Reading side-chain swaps in a nanobody against a phage-related protein

The target, a phage-related protein from Pseudomonadota: MKKISAHFFKTDSGNQPVKEWLLMLGDPDKKIIGQDIKSIEFGWPRDYQPPTLVKNLHGKVNEVRSNISDGRIARVLFAVIDQKMVLLHGFVKKSQKTPKADLDLAKSRLRDYERG

The starting binder, a nanobody of 122 residues: QVQLQESGGGSVQAGGSLKLSCAASGRTLSDYDIGWFRQAPGQDREFVATIFTNGYTFYADSVKGRFTISRDNAKNTGYLQMNSLKPEDTAVYYCAASPLFPTYEDDDSVYWGQGTQVTVSS

Predicted complex (target, then binder):
Amino acid sequence: MKKISAHFFKTDSGNQPVKEWLLMLGDPDKKIIGQDIKSIEFGWPRDYQPPTLVKNLHGKVNEVRSNISDGRIARVLFAVIDQKMVLLHGFVKKSQKTPKADLDLAKSRLRDYERG
Amino acid sequence: QVQLQESGGGSVQAGGSLKLSCAASGRTLSDYDIGWFRQAPGQDREFVATIFTNGYTFYADSVKGRFTISRDNAKNTGYLQMNSLKPEDTAVYYCAASPLFPTYEDDDSVYWGQGTQVTVSS
């Protein structure tokens, strides 16, 4: 039984940015990210594996970190609202810190989700 | 298509052990997470345990510490070792295989076995 269920954030125009981003990745990378998201669904809030999989960034915005091909780290920003793991923004790491622009985009999408 | 067949069920005294097997055919299990569920008469189907393709495991609180899920991809088989069995564990046990993708909105092809009866007597 999943503790929470993943949902793709949908823009006002009907686009699902994280889903679209995942589709652009190669199959091995999508598989790794999918398993990491599933670990959070089953283990939230404390029993996901590995224990370092999730980092809280700001308020309700969290980050899942997936080790994908070529030594890269994929990051998916999410919030947990009413037992839903809302997938807000996905990107591949270019630095060790989450860029302010990516965090701000996730925060904006969370505000949109909570209003609508 | 994945076809699943459970085996290893039966009757046992309380405190005993059973090992269930879930043999797959048609496709390899290496691309699937394996789960075990159980259903007692008049009850909803209850999650028991799951093992991901990467080896991570999750258990229902009611079986944690007593049951161990495992897989052997070379034999295309999943297992559930059940120790310290209680009468409350009496149920039909179902094996399930689910795809790896994050498809919570997709039409998932969760494949179910036919079930194997486990009966634990006092």

The site centers on a target helix running from K30 through G43. Around it lie helical K19, L22 and L23, strand residues A6, F8 and L87, and loops carrying M1, K2 and D47 through P50. Numbering is sequential along each chain and follows no antibody scheme.

Every structure and outcome here is a model's prediction, untested by experiment. Each step makes one or more swaps in the incumbent, the best design so far, and is judged against it. The first incumbent is the starting binder, which the model cannot place reliably on the target.

Step 1. Were the binder to take on F101V, in CDR3, the predicted result would be little change in binding. Neither the aromatic ring nor the smaller valine yields a dependable pose, so we learn little about this position. The starting binder stays.

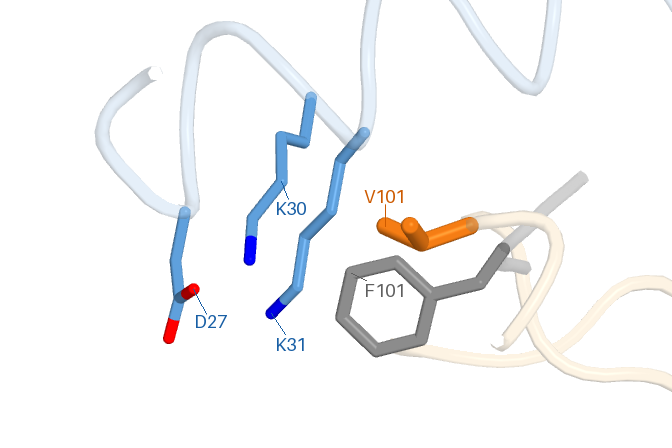
Close-up of F101V near target D27, K30 and K31, with the old side chain gray, the new one orange and target residues blue. These views use one predicted model apiece and draw its polar contacts as dashes; a bond that most other predictions lack is treated as absent in the text.

Step 2. For T57M + F58V, both in CDR2, predicted binding is lower. A small polar side chain becomes long and greasy, and its neighbor loses a ring. With no reliable pose before or after, contacts cannot explain the decline. We keep neither swap.

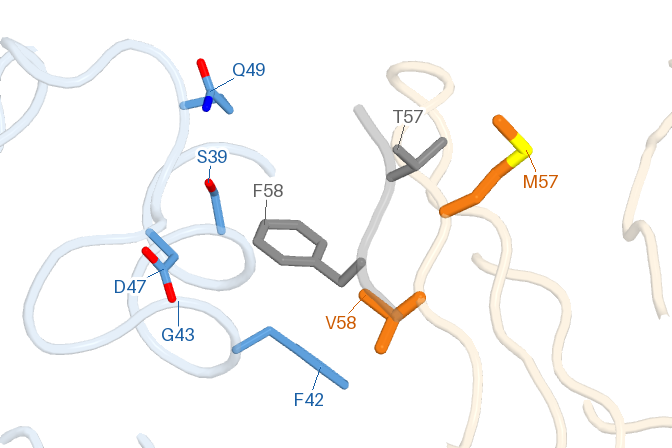
T57M + F58V with target S39, F42, G43, D47 and Q49.

Step 3. Carrying F58L + E105F, the modelled complex appears less stable than the incumbent. CDR2 gives up a ring while CDR3 trades a charge for one. The placement remains uncertain, leaving the cause unclear, and the pair is dropped.

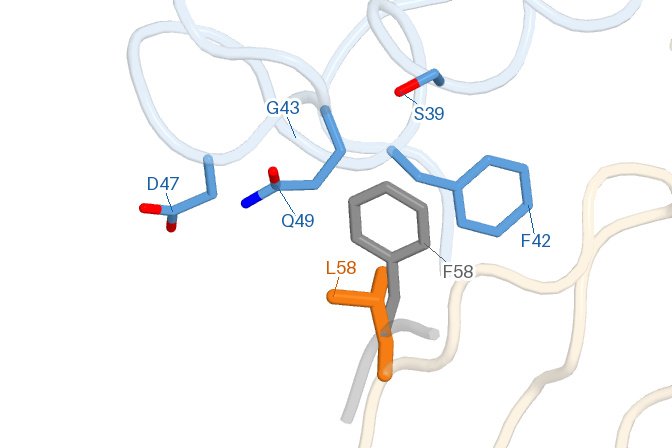
F58L with target S39, F42, G43, D47 and Q49.

Step 4. Per the model, T53W + L100V probably boosts affinity. A credible pose now emerges, with W53 of CDR2 and V100 of CDR3 both against target K31 and Q35, and the V100 backbone hydrogen-bonded to Q35. Lysine and glutamine have hydrocarbon stems that a broad tryptophan ring could cover better than threonine, though we cannot divide the credit. Both swaps enter the incumbent.

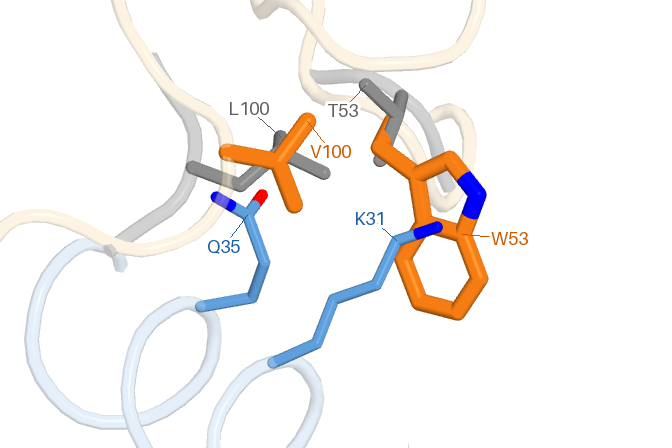
T53W + L100V beside target K31 and Q35.

Step 5. Checked in silico, F58E + Y104F looks like a large downgrade. In the incumbent, F58 rests on target S39 and F42, while Y104 in CDR3 meets target A6 and F8 and hydrogen-bonds to E41. The variant has no trustworthy pose. Placing a charge beside a phenylalanine could be costly, as could removing the tyrosine hydroxyl. Both swaps are discarded.

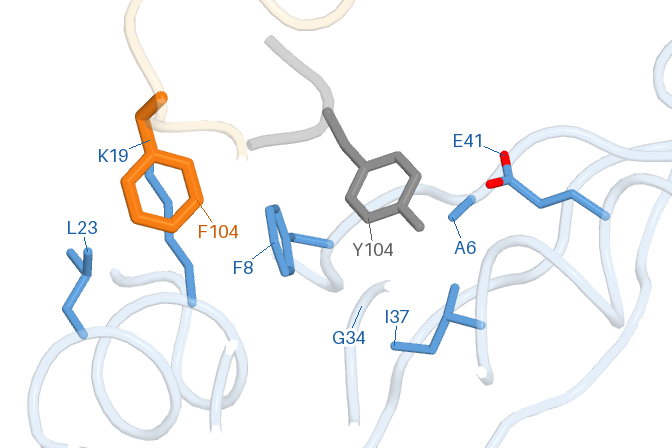
Y104F, laid onto the earlier design's pose, near target A6, F8 and E41.

Step 6. Predicted binding, given Y56L + F101Y, drops. Y56 in CDR2 normally lies against target Q49 and P50, and F101 against target K30 and G34, but the variant cannot be placed with confidence. Leucine may cover proline less well than a flat ring, or the added hydroxyl may fit poorly. The incumbent stands.

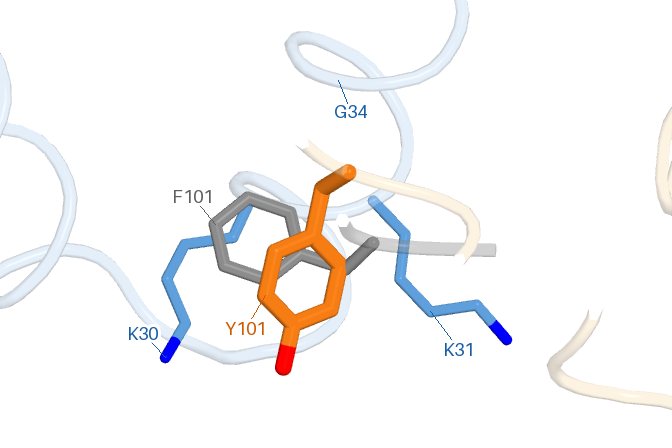
F101Y near target K30, K31 and G34.

Step 7. Were the binder to take on T103I, in CDR3, the expected result would be improved binding. Threonine only grazes target F8, whereas isoleucine settles against F8 and I37. Both side chains branch at the beta carbon, but isoleucine is larger and wholly nonpolar, which plausibly suits these greasy neighbors. We carry I103 forward.

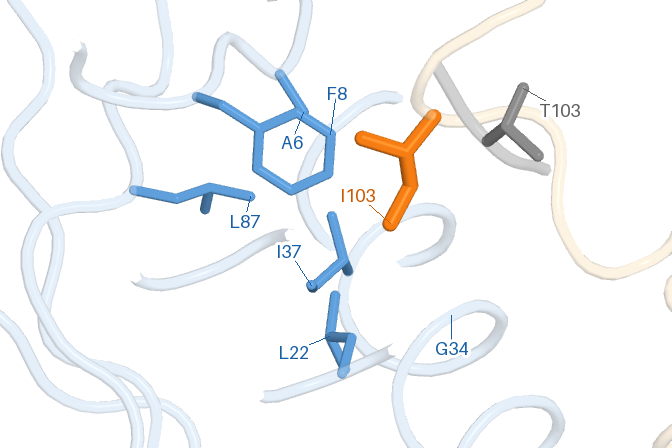
T103I among target A6, F8, L22, G34, I37 and L87.

Step 8. For F52L + Y56N, computed binding is much lower. F52 in CDR2 spans target Q35, K38, S39 and F42 along the helix face, while Y56 covers the target loop at Q49 and P50. With both rings gone, no dependable pose remains, perhaps because the smaller replacements cover too little surface. Neither is kept.

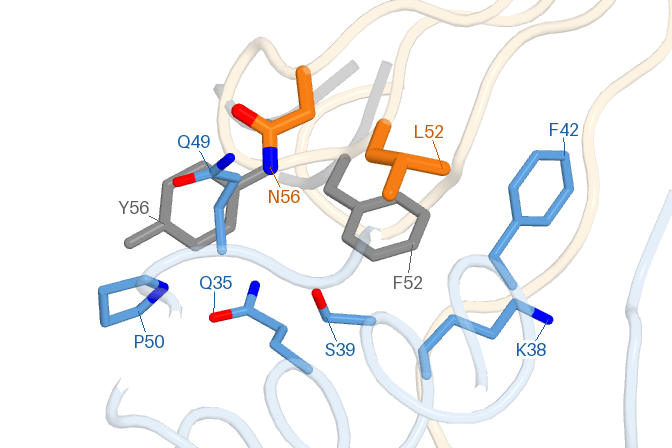
F52L + Y56N with target Q35, K38, S39, F42, Q49 and P50.

Step 9. Carrying Y104L, the modelled complex appears far more stable than the incumbent. By now Y104 merely brushes target K19, while leucine nestles against target L22, L23 and K30. A compact nonpolar side chain seems to fit this leucine-rich patch better.

The neighbors adjust too. F101 shifts from target K30 to I37, binder S98 loses its hydrogen bond to target K38, and backbone hydrogen bonds form from binder P99 to K38 and binder N54 to target Q35. L104 joins the incumbent.

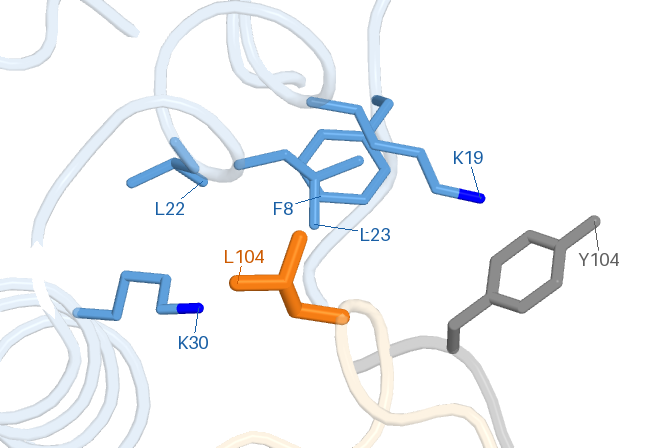
Y104L near target K19, L22, L23 and K30, with the old binder laid onto the new pose.

Step 10. Per the model, F58V alone probably lowers affinity sharply. Phenylalanine touches target S39, F42 and Q49, whereas valine holds no lasting contact. Binder F47, in the framework, also leaves target M1 and F42, and binder D33 loses its hydrogen bond to target Q35. The ring apparently helps seat this whole side of the nanobody, and we retain it.

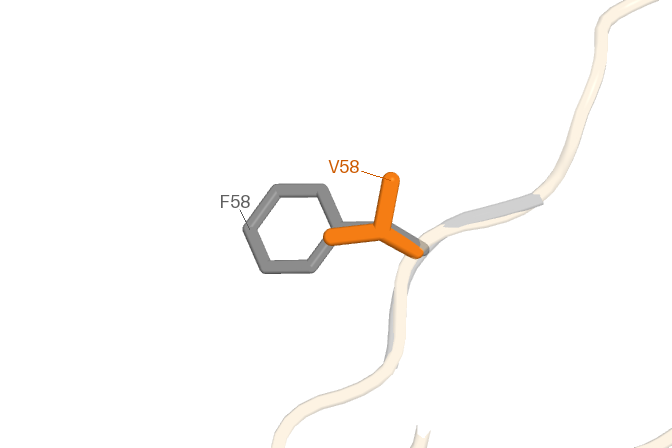
F58V, with the old binder laid onto the new pose and no target residue near enough to draw.

Step 11. Checked in silico, F52V + T57S looks like a major downgrade. Of the stretch of helix that F52 covers, valine reaches only target Q35. Serine fails to keep the backbone hydrogen bond from T57 to target Q49, and binder F47 and D33 lose the same contacts as in step 10. A new salt bridge from binder D106 to target K19 evidently does not compensate. The pair is rejected.

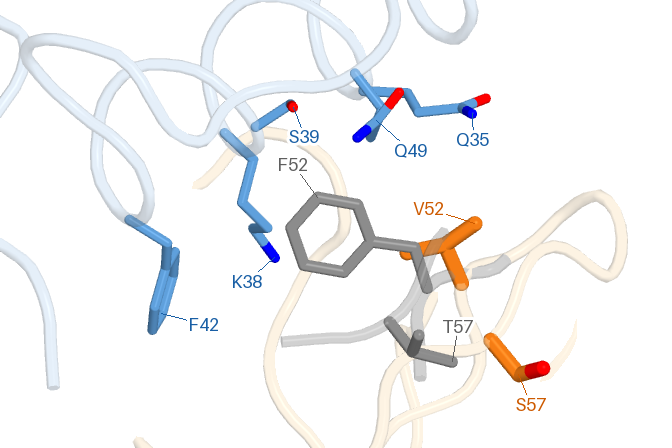
F52V + T57S with target Q35, K38, S39, F42 and Q49.

Step 12. Predicted binding, given V100E, drops steeply. Glutamate keeps the backbone hydrogen bond to target Q35 and forms a salt bridge with target K31. However, valine's packing on both residues disappears, as does the existing bridge from binder D31 to that lysine. The likely lesson is that exchanging one salt bridge for another cannot pay for lost nonpolar contact. V100 stays.

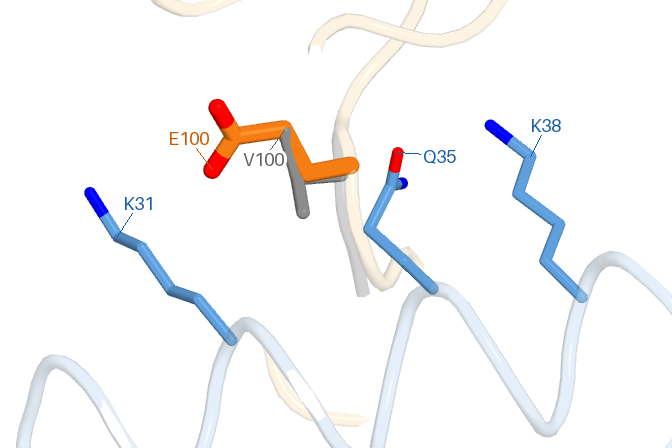
V100E near target K31, Q35 and K38.

Step 13. Were the binder to take on D31R + F58L, the predicted result would be a large loss of binding. Reversing the charge at binder position 31, in CDR1, removes the salt bridge to target K31. Leucine at 58 still touches target S39 and Q49 but misses F42, which binder T50 also leaves. Either swap could be responsible, and neither is kept.

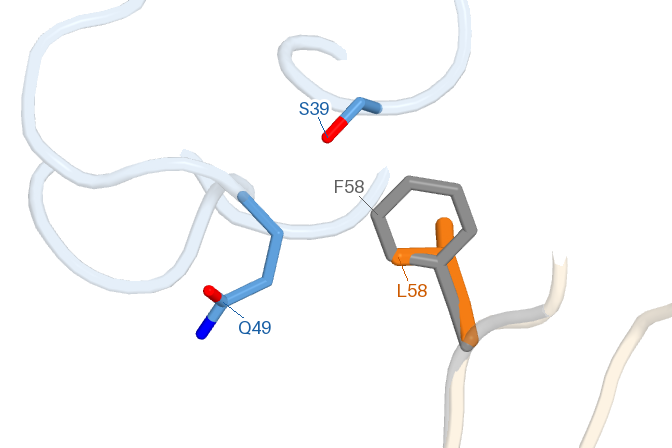
F58L near target S39 and Q49, with the old binder laid onto the new pose.

Step 14. For Y56F + F101V, modelled binding is far lower. F56 preserves the tyrosine's contacts with target Q49 and P50. Valine at 101 keeps target G34 but exchanges L22 and I37 for K31. That retreat from nonpolar surface is the more visible suspect, although the missing hydroxyl may contribute. F101V looks neutral in step 1, but there it has no settled interface to disturb. The incumbent holds.

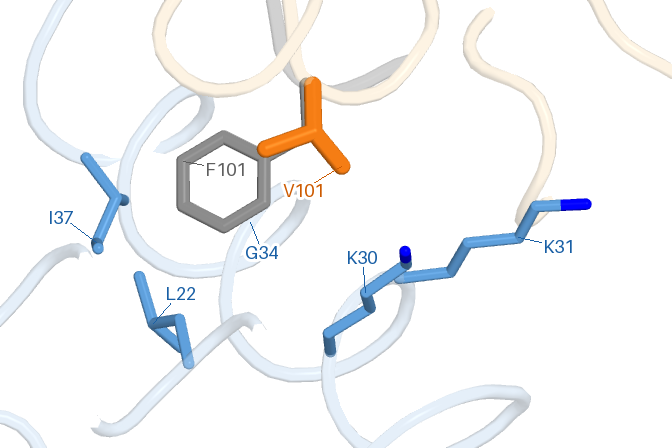
F101V among target L22, K30, K31, G34 and I37.

Step 15. Carrying N54A + V100L, the predicted complex appears more stable than the incumbent. Both positions keep their packing and their backbone hydrogen bonds to target Q35. The difference shows at binder Y56, which now also lies against target Q35 and S39 and hydrogen-bonds to D36. Trimming position 54 in CDR2 may make room for it, though the swaps are not separated. Both are adopted, restoring the original leucine at 100.

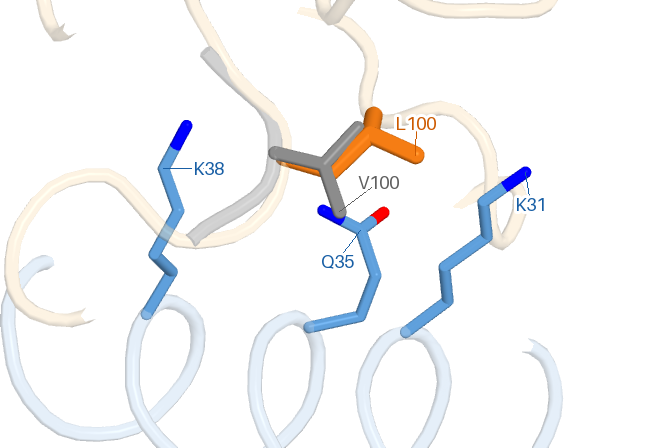
V100L beside target K31, Q35 and K38.

Step 16. Per the model, A54N + I103L probably lowers affinity. Leucine touches target A6 and F8, just as I103 now does. Asparagine keeps the backbone bond to target Q35 but no longer packs there, and Y56 loses its hold on target Q35 and D36. This supports our reading of position 54 without clearing the leucine. We keep A54 and I103.

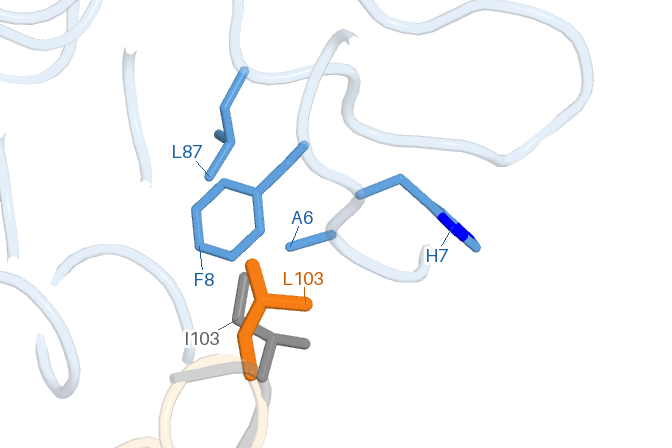
I103L near target A6, H7, F8 and L87.

Step 17. Checked in silico, Y56I + F58Y looks like a downgrade. Y58 hydrogen-bonds to target S39 and the backbone of D47, and packs against target F42, G43 and Q49. Isoleucine at 56, however, retains only Q49, giving up target Q35, D36, S39 and P50, and L100 stops packing on Q35. The losses may outweigh the new bonds, but F58Y alone remains untried. The incumbent stays.

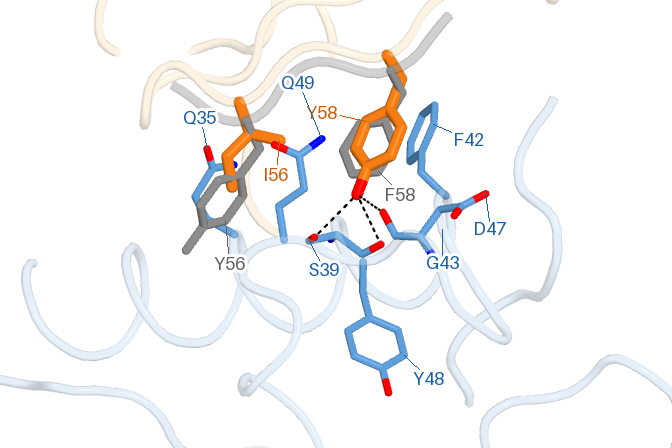
Y56I + F58Y with target Q35, S39, F42, G43, D47 and Q49.

The best design overall comes from step 15. It carries T53W + N54A + T103I + Y104L, has a confidently modelled interface, and is predicted to bind far better than the start.

Its sequence: QVQLQESGGGSVQAGGSLKLSCAASGRTLSDYDIGWFRQAPGQDREFVATIFWAGYTFYADSVKGRFTISRDNAKNTGYLQMNSLKPEDTAVYYCAASPLFPILEDDDSVYWGQGTQVTVSS

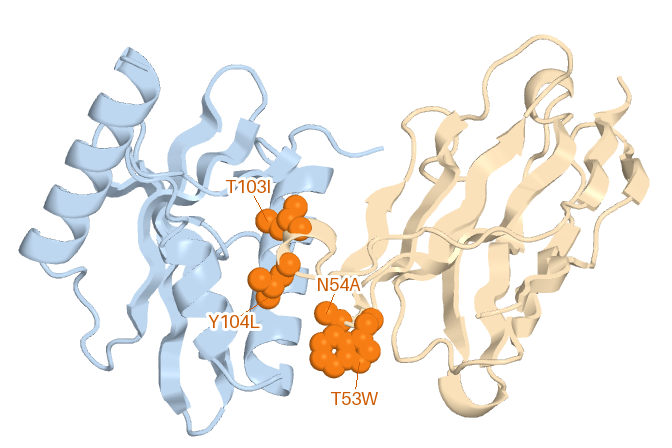
The whole final complex, with the target pale blue, the binder pale orange and side chains that differ from the start as orange spheres.

What does this target want? Along its central helix, the predictions favor aromatic cover: binder F52 and F58 around target S39 and F42, W53 over K31 and Q35, and Y56 reaching from D36 to the loop at P50. Beside these they favor a small residue at binder position 54 and a nonpolar one at 100, both bonding to target Q35 through the backbone. Acidic binder D31 and D33 pair with target K31 and K38.

In CDR3 the predictions favor hydrophobic side chains: F101 against target L22 and I37, I103 on A6 and F8, and L104 on L22 and L23. Single swaps give the clearest support for I103, L104 and F58, and against glutamate at 100. Paired swaps further caution against shrinking the rings at binder positions 52, 56 and 101, or reversing the charge at 31. Above all, avoid buying a new polar contact at the expense of packing already in place.